The target is a GAF domain-containing protein: MINSYLQQAQLSADTRLISAELTALEQALVSTSLPEVRWHYQIPQLGEGGACSLFGYLQDEPFKLTAYVTNNEQTHTKLANLQAIVNYIQQQTGVDWYGIYQTHDTAQGKQLLKLAYHGAPSRPLFPLTADFAAGSNNVQVALSKTGRIINNVEQYLSQGGEYYTCDPKVKSEVCLPLFNRSGECVGIIDAEAFHNDFFDEKVLAVLIACCIKIPQFLV

The starting minibinder is: MTKLERLKKQLRIAEQQFMAVVEQLENTDDPEQRAEGLEFIEFMFKRIVQTLANIREASREIREERRR

Folding the sequences together gives this model.
């Protein structure tokens, strides 16, 4: 399970730490009440082409998740568990932004759909196309199925790294793929921090443990 | 898509975002928003310059490969 995930995501990490964090996560999910589900949420106004949010302005109308996910008892419980995982990660690590996205078929093609998050408003959908990937770390990870760990964005870029961001506060970022039981990439998580080197071995172990657990709660 | 092609697309996206923020600054009178927007403009400019440097390096690497 842990080794299979690391192999699929092309990551190297401490499997003992991940095993311990997975046990802790499972115990936490059993012992806590499920949070409320955000069936709608605020999103920023998107720039031309939709790549980056403009300057922090919010759209007047909230994004409605019900346009993409039928609201019933089963989907509500799954989304509540995803939000519980998001809350757990924020509590354990203090990461500044964290979100869970699932690949979803839409009228406009396959897109990453934000199902649960902690942090500032951000775009709800990422088109899974090669054109959009040029401006999106999330789409690059989803298409490559390879985890990406950037503990110093400025240094990564200066060394020729292929990373685009329009949020100056983000100093480190981890984006990891999510796999179903067949080994298909069905989504990603994105974790962003306002400090360099935020994602040490322990934080990575928490994030990876959550990536192993999340797929059972995808809608 | 090649690395050079991806970098050139990143440059175009950054240029579009830069101009969008410039337009927003022209349309706001709030001093705090104007200060934040100027910091964002400086950030975007640095990213554009870095992307241009990366484009030049990727182009140089291609020319070196073709000379062999």
């Amino acid at each position: 399970m842990i080794n299979s995930y690391l192999q699929q995501a092309q990551l190297s990490a401490d499997t003992r730490l991940i095993s311990a964090e997975l046990t802790a996560l499972e115990q936490a999910l059993v012992s806590t009440s499920l949070p409320e589900v955000r069936w709608h949420y605020q999103i920023p106004q998107l720039g031309e082409g939709g790549a980056c949010s403009l300057f922090g302005y919010l759209q007047d109308e909230p994004f409605k998740l019900t346009a993409y996910v039928t609201n019933n008892e089963q989907t509500h419980t799954k989304l509540a568990n995803l939000q519980a995982i998001v809350n757990y990660i924020q509590q354990q690590t203090g990461v500044d932004w964290y979100g869970i996205y699932q690949t979803h078929d839409t009228a406009q093609g396959k897109q990453l759909l934000k199902l649960a998050y902690h942090g500032a408003p951000s775009r709800p959908l990422f088109p899974l196309t090669a054109d959009f990937a040029a401006g999106s770390n999330n789409v690059q990870v989803a298409l490559s199925k390879t985890g990406r760990i950037i503990n110093n964005v400025e240094q990564y870029l200066s060394q020729g790294g292929e990373y685009y961001t329009c949020d100056p506060k983000v100093k480190s970022e981890v984006c990891l793929p999510l796999f179903n039981r067949s080994g298909e990439c069905v989504g990603i998580i994105d974790a962003e921090a306002f400090h360099n080197d935020f994602f040490d071995e322990k934080v990575l172990a928490v994030l990876i443990a959550c990536c192993i657990k999340i797929p059972q709660f995808l809608v | 898509m090649t690395k050079l092609e991806r970098l050139k697309k990143q440059l175009r996206i950054a240029e579009q975002q830069f101009m969008a923020v410039v337009e927003q600054l022209e349309n706001t009178d709030d001093p705090e928003q104007r200060a934040e927007g100027l910091e964002f403009i400086e950030f975007m400019f640095k990213r554009i310059v870095q992307t241009l440097a990366n484009i030049r390096e990727a182009s140089r690497e291609i020319r070196e490969e073709r000379r062999r």

Every structure and binding change here is a computational prediction, not a laboratory observation.

We begin with K9→M, A20→L and N54→D in the binder. K9 lies against target D131 and A134, forming a salt bridge with D131. A20 has no steady contact, and N54 hydrogen-bonds to the backbone of target L157. With these swaps, the binder is a weaker predicted hit than the parent, the best design so far, which we keep until something beats it. The model cannot place the variant reliably. Methionine has no charge and aspartate no amide to donate a hydrogen bond, so either loss could matter.

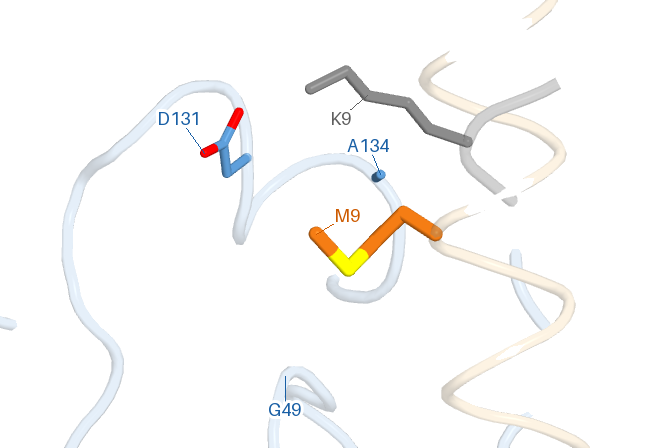
K9→M near target D131 and A134, with the old side chain gray, the new one orange and target residues blue. Only one of the repeated predictions is pictured each time, with dashes for its possible hydrogen bonds; a bond that most other predictions lack is treated as absent in the text.

Now take F43→Y, R47→Q and N54→H, on the binder's second helix. F43 rests on target T165, C166 and P168, while R47 and N54 meet target L157. Carrying these swaps, the binder forms a weaker modelled interaction than the parent. Its position is uncertain, so we can only guess that an added hydroxyl or a shorter side chain suits this largely nonpolar patch poorly.

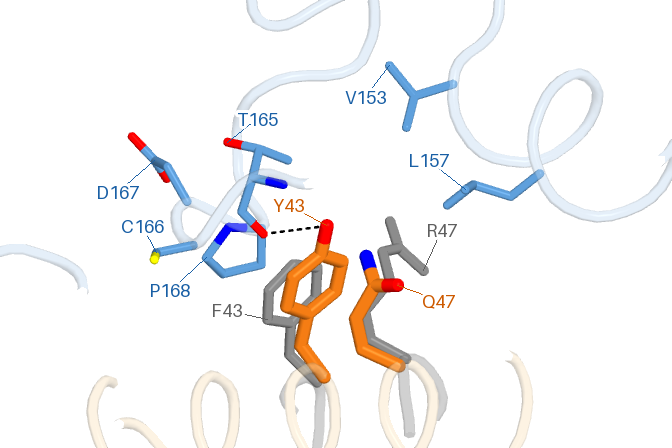
F43→Y and R47→Q beside target L157, T165, C166 and P168.

On the first helix, we try K3→M, Q10→E and I13→L. K3 touches target E162 and bonds to the G160 backbone, Q10 bonds to the target's A134 backbone, and I13 contacts A134 and Y164. The swaps severely compromise predicted affinity, and no dependable complex emerges. Removing a positive charge and adding a negative one near the target's acidic E162 may be responsible.

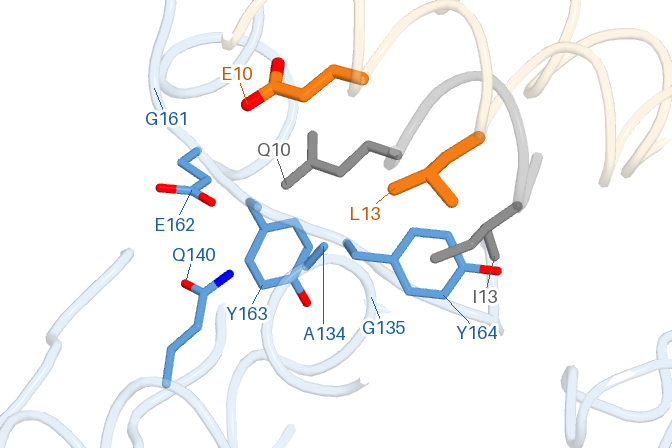
Q10→E and I13→L near target A134, E162 and Y164.

Consider R6→H, Q17→F and T28→V. R6 makes a salt bridge with target E162, Q17 grazes target C52 and Y164, and T28, in the binder's loop, has no steady partner. Here predicted binding worsens. The new contacts are unresolved, but histidine, shorter and mostly neutral, would be a poor substitute in that salt bridge.

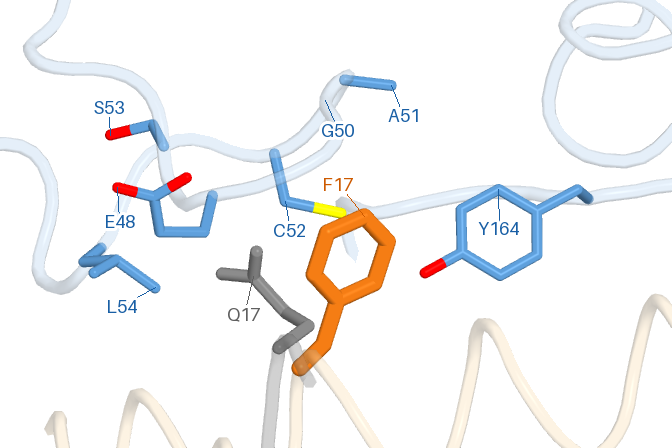
Q17→F beside target C52, S53 and Y164.

Next come R6→K, I13→K and M44→Y. R6 pairs with target E162, I13 sits against target A134 and Y164, and M44 brushes that same tyrosine. Under these swaps, predicted affinity goes down, with no reliable placement. Position 6 stays positive, so the trouble may be a charge at the nonpolar contact of position 13, or extra bulk at 44.

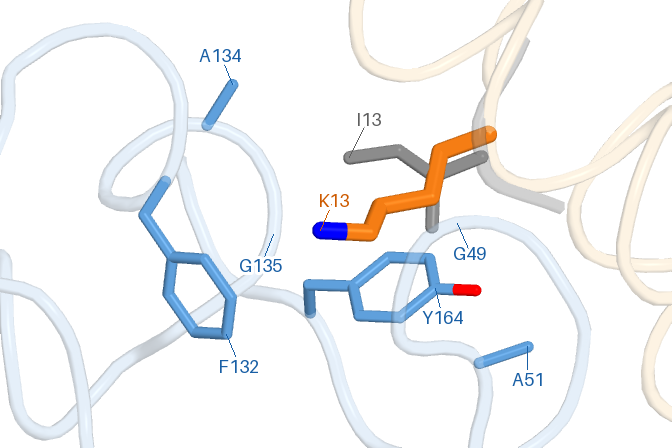
I13→K near target A134 and Y164.

Another design combines I13→L, Q16→Y and F40→P. I13 meets target A134 and Y164, Q16 has no lasting contact, and F40 lies on target C166 and P168. This is a weaker predicted hit than the parent, and its binding mode is unclear. Proline is a natural suspect, since it removes an aromatic contact and tends to disrupt helices.

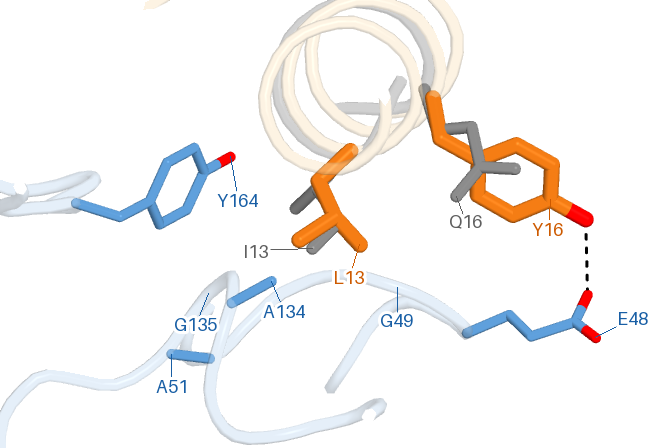
I13→L and Q16→Y near target E48, A51, A134 and Y164.

K3→Y and R6→N replace binder residues that both meet target E162, with K3 also bonding to the G160 backbone. The modelled interaction is weaker than the parent's. We have no trustworthy structure, but both swaps remove positive charge beside a glutamate, a plausible cost.

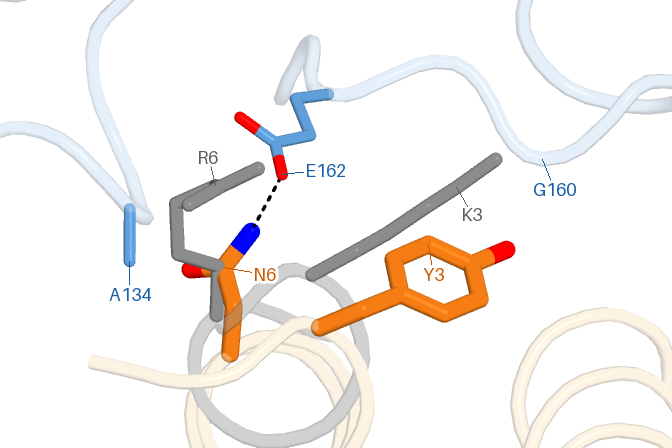
K3→Y and R6→N near target G160 and E162.

Now we make Q17→N, E36→D and N54→T. Q17 lightly touches target C52 and Y164, E36 skims target F55, and N54 bonds to the target's L157 backbone. These swaps compromise predicted affinity and leave the complex ill-defined. Each shortens a polar side chain's reach, perhaps leaving it too far from the target.

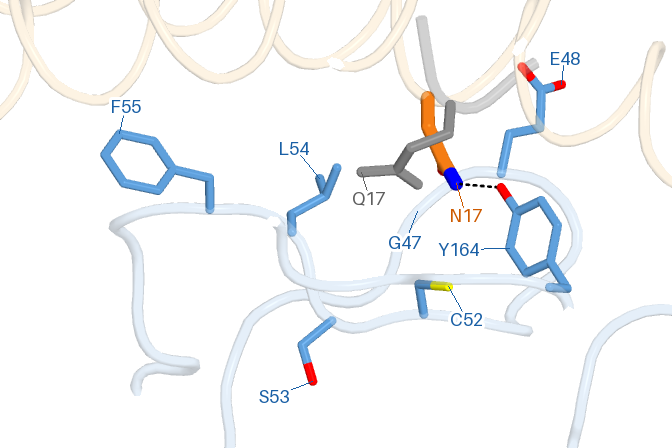
Q17→N beside target C52, S53 and Y164.

Take K9→L with Q16→R. K9 holds the salt bridge to target D131 and touches A134, while Q16 has no steady partner. Predicted binding worsens. L9 still touches both target residues but cannot pair charges, R16 only grazes target E48 and G49, and binder Q33 loses target F55. As with methionine earlier, nonpolar contact seems not to replace lysine's charge, though neither swap is tested alone.

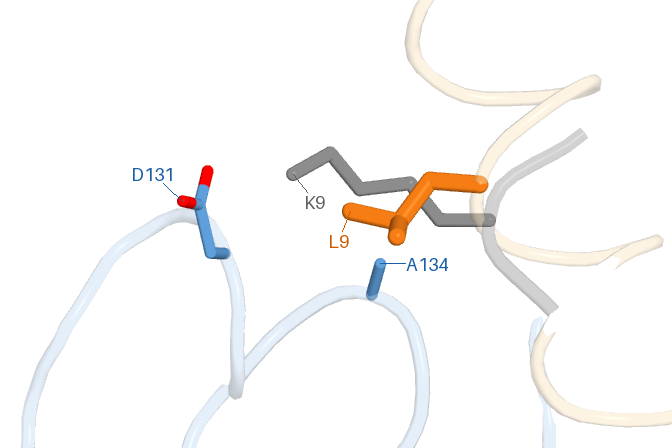
K9→L beside target D131 and A134.

We turn to A14→M, K46→R and E57→R. A14 just reaches target Y164, and neither K46 nor E57 has a steady contact. Under these swaps, predicted affinity goes up sharply, and this design becomes the parent. M14 settles against Y164, while R57 bonds to the backbone of target S158 and Q159 and lies along Q159 and G160. R46 remains unengaged.

Elsewhere, binder R47 gains a salt bridge to target E154, binder Q50 bonds to the L157 backbone, and binder Q10 shifts its backbone bond from target A134 to Y163. Longer reach at 14 and a long hydrogen-bond donor at 57 probably both help, but we cannot divide the credit.

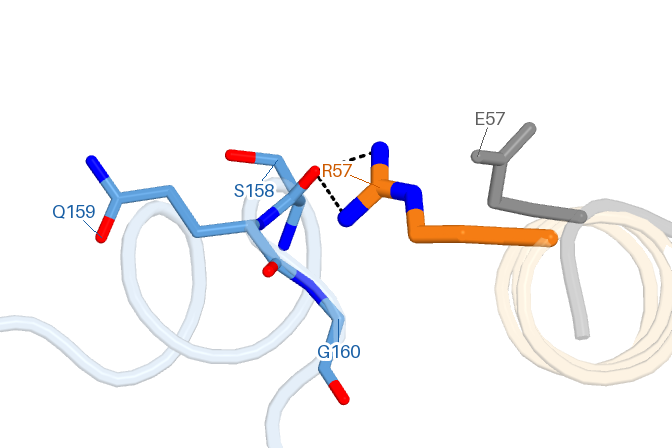
E57→R beside target S158, Q159 and G160.

On this parent, we try I13→L, Q24→K and N54→V. I13 contacts target A134 and Y164, Q24 rests on target F55 and Y57, and N54 bonds to the target's L157 backbone and touches G160. The result is a much weaker predicted hit. L13 meets target A51 and Y164, and K24 keeps Y57 and bonds to target Q45, but V54 has no steady contact. Binder K3, Q10 and Q50 lose their backbone bonds to target G160, Y163 and L157. New bonds elsewhere apparently fail to make up for loosening this stretch.

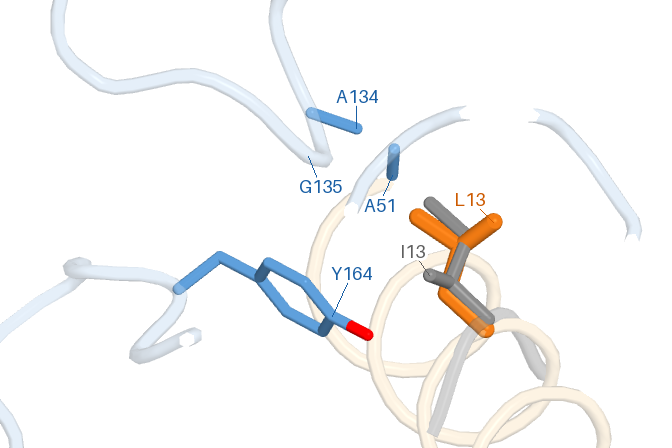
I13→L near target A51, A134 and Y164.

Now N54→V comes with K3→R. N54 bonds to the backbone of target L157, K3 bonds to that of G160, and K3 also touches target E162. The modelled interaction is far weaker than the parent's. R3 keeps lysine's contacts and adds a salt bridge to E162, whereas V54 only touches G160. Binder Q50 trades target L157 for E154, and binder R57 loses its bond to target S158. Valine, whose side chain cannot hydrogen-bond, is the likelier cause.

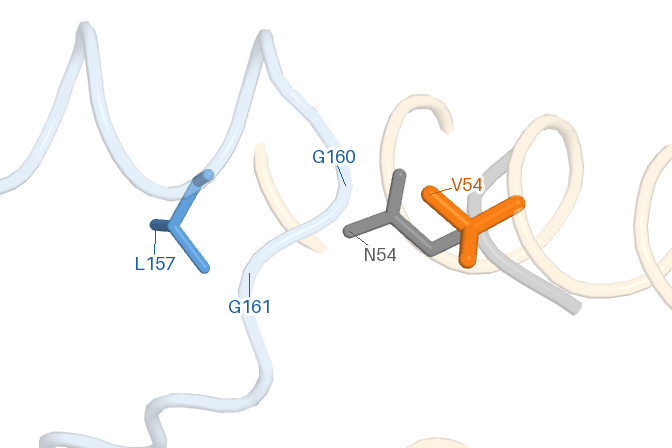
N54→V beside target L157, G160 and G161.

Next are Q10→Y, R47→Y and Q50→L. Q10 bonds to the target's Y163 backbone and touches Y164, R47 pairs with target E154 and touches L157, and Q50 bonds to the L157 backbone. The swaps compromise predicted affinity. Y10 bonds to target Q140, Y47 spreads across target V153, E154, L157, T165 and P168, and L50 meets L157 and S158. Yet the salt bridge and both backbone bonds vanish, and binder R57 loses part of its hold. Broader contact seems not to repay those polar losses.

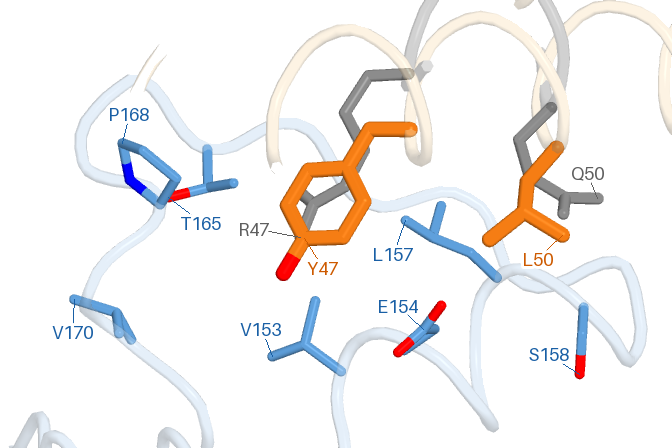
R47→Y and Q50→L near target E154, L157 and S158.

Consider R6→V, Q17→M and R57→N. R6 pairs with target E162, Q17 in this parent bonds to the target's S53 backbone, and R57 bonds to the backbone of target S158 and Q159. Predicted binding worsens greatly. V6 touches target A134, M17 touches target C52 and L54, and N57 has no steady partner. Each position gives up a polar link, and asparagine is probably too short to do arginine's job.

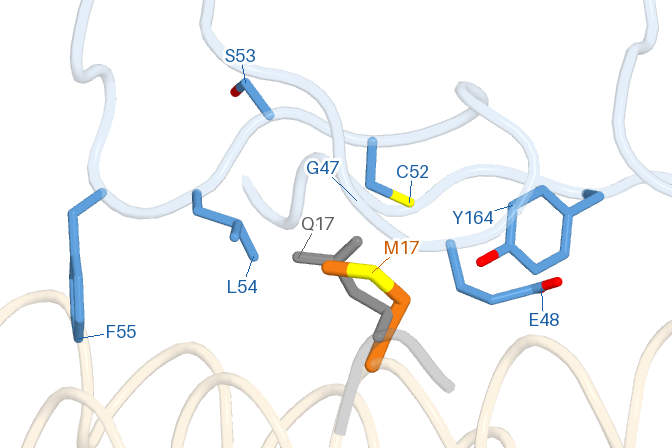
Q17→M beside target C52, S53 and L54.

Now we pair Q10→I with Q33→E. Q10 bonds to the target's Y163 backbone and touches Y164, while Q33 rests on target F55 and Y57, hydrogen-bonding to the latter. Under these swaps, predicted affinity goes up, and we have a new parent. I10 lies against target E162 and Y164, and E33 keeps its bond to Y57. Binder L7 gains contact with E162, and binder M44 with Y164. Compact nonpolar packing may suit position 10 better than the glutamate or tyrosine tried earlier, though E33 could also contribute by accepting the tyrosine's hydrogen bond more strongly.

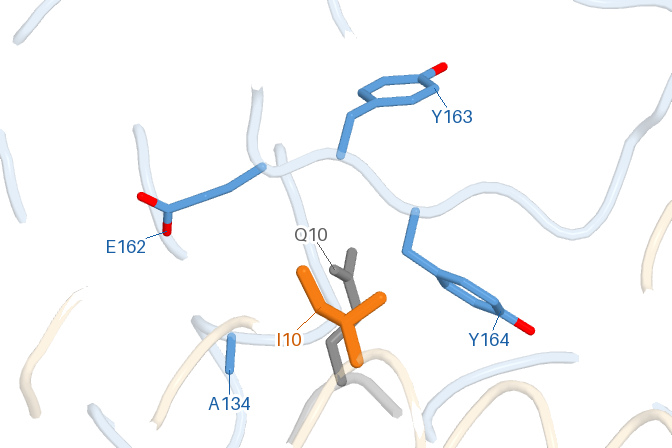
Q10→I beside target E162, Y163 and Y164.

From there, we make R47→K and Q50→N. R47 pairs with target E154, and both binder residues lean on target L157. The design is a far weaker predicted hit than the parent, with no credible placement. Charge and amide are preserved, which suggests that length or arginine's broad tip matters here.

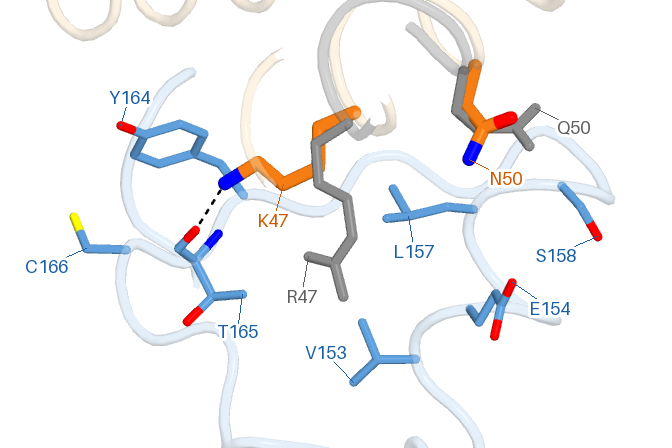
R47→K and Q50→N near target E154 and L157.

Take K9→E and Q17→R. K9 pairs with target D131 and touches A134, and Q17 bonds to the target's S53 backbone. The modelled interaction is weaker than the parent's. E9 keeps only A134, R17 bonds to the backbone of target C52 and touches C166, and binder M44 loses target Y164. Glutamate probably repels D131, consistent with the other designs that lose the positive charge at 9.

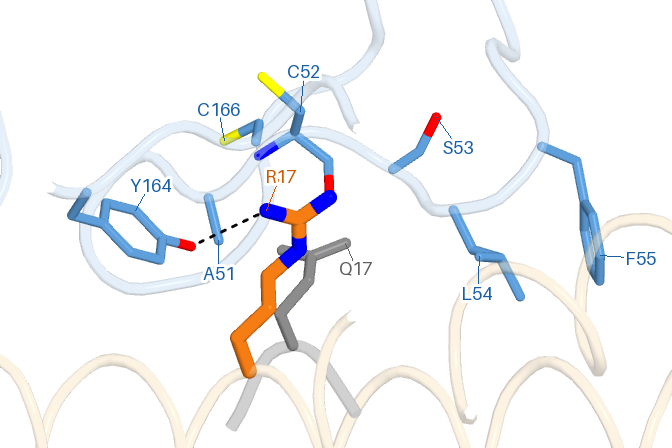
Q17→R near target C52, S53 and C166.

The best design overall carries Q10→I, A14→M, Q33→E, K46→R and E57→R. It is predicted to bind far better than the start, with a confidently modelled interface.

Its sequence is: MTKLERLKKILRIMEQQFMAVVEQLENTDDPEERAEGLEFIEFMFRRIVQTLANIRRASREIREERRR

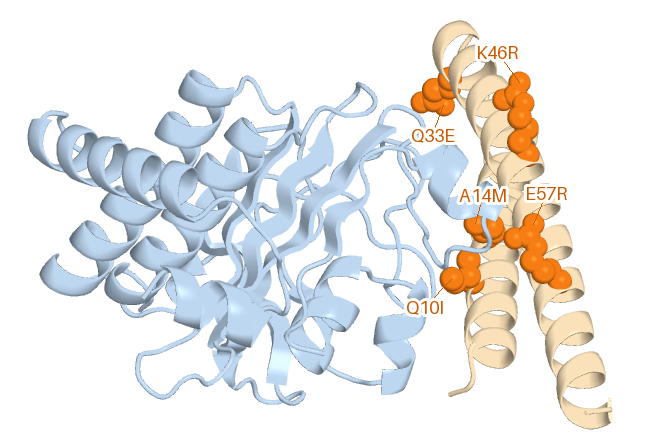
The final complex, with the target pale blue, the binder pale orange and side chains that differ from the start as orange spheres.

So what does this target want? Remembering that every design changes several residues, the predictions favor a nonpolar center, with binder I10, I13, M14 and M44 around target Y164, and binder F40 and F43 on target C166 and P168. At one end, binder V21, Q24, E33 and E36 meet target F55 and Y57, with position 33 hydrogen-bonding to the tyrosine.

Around that center, they favor positive side chains facing the target's acids: binder K3 and R6 at E162, K9 at D131, and R47 at E154. They also favor donors that reach the target's backbone, with binder Q17 at S53, N54 at L157, and R57 at S158 and Q159, supported by Q50 against L157. They weigh against removing those positive charges, shortening the side chains at 47, 50 and 57, replacing the asparagine at 54, or putting a charge at 13 or a proline at 40.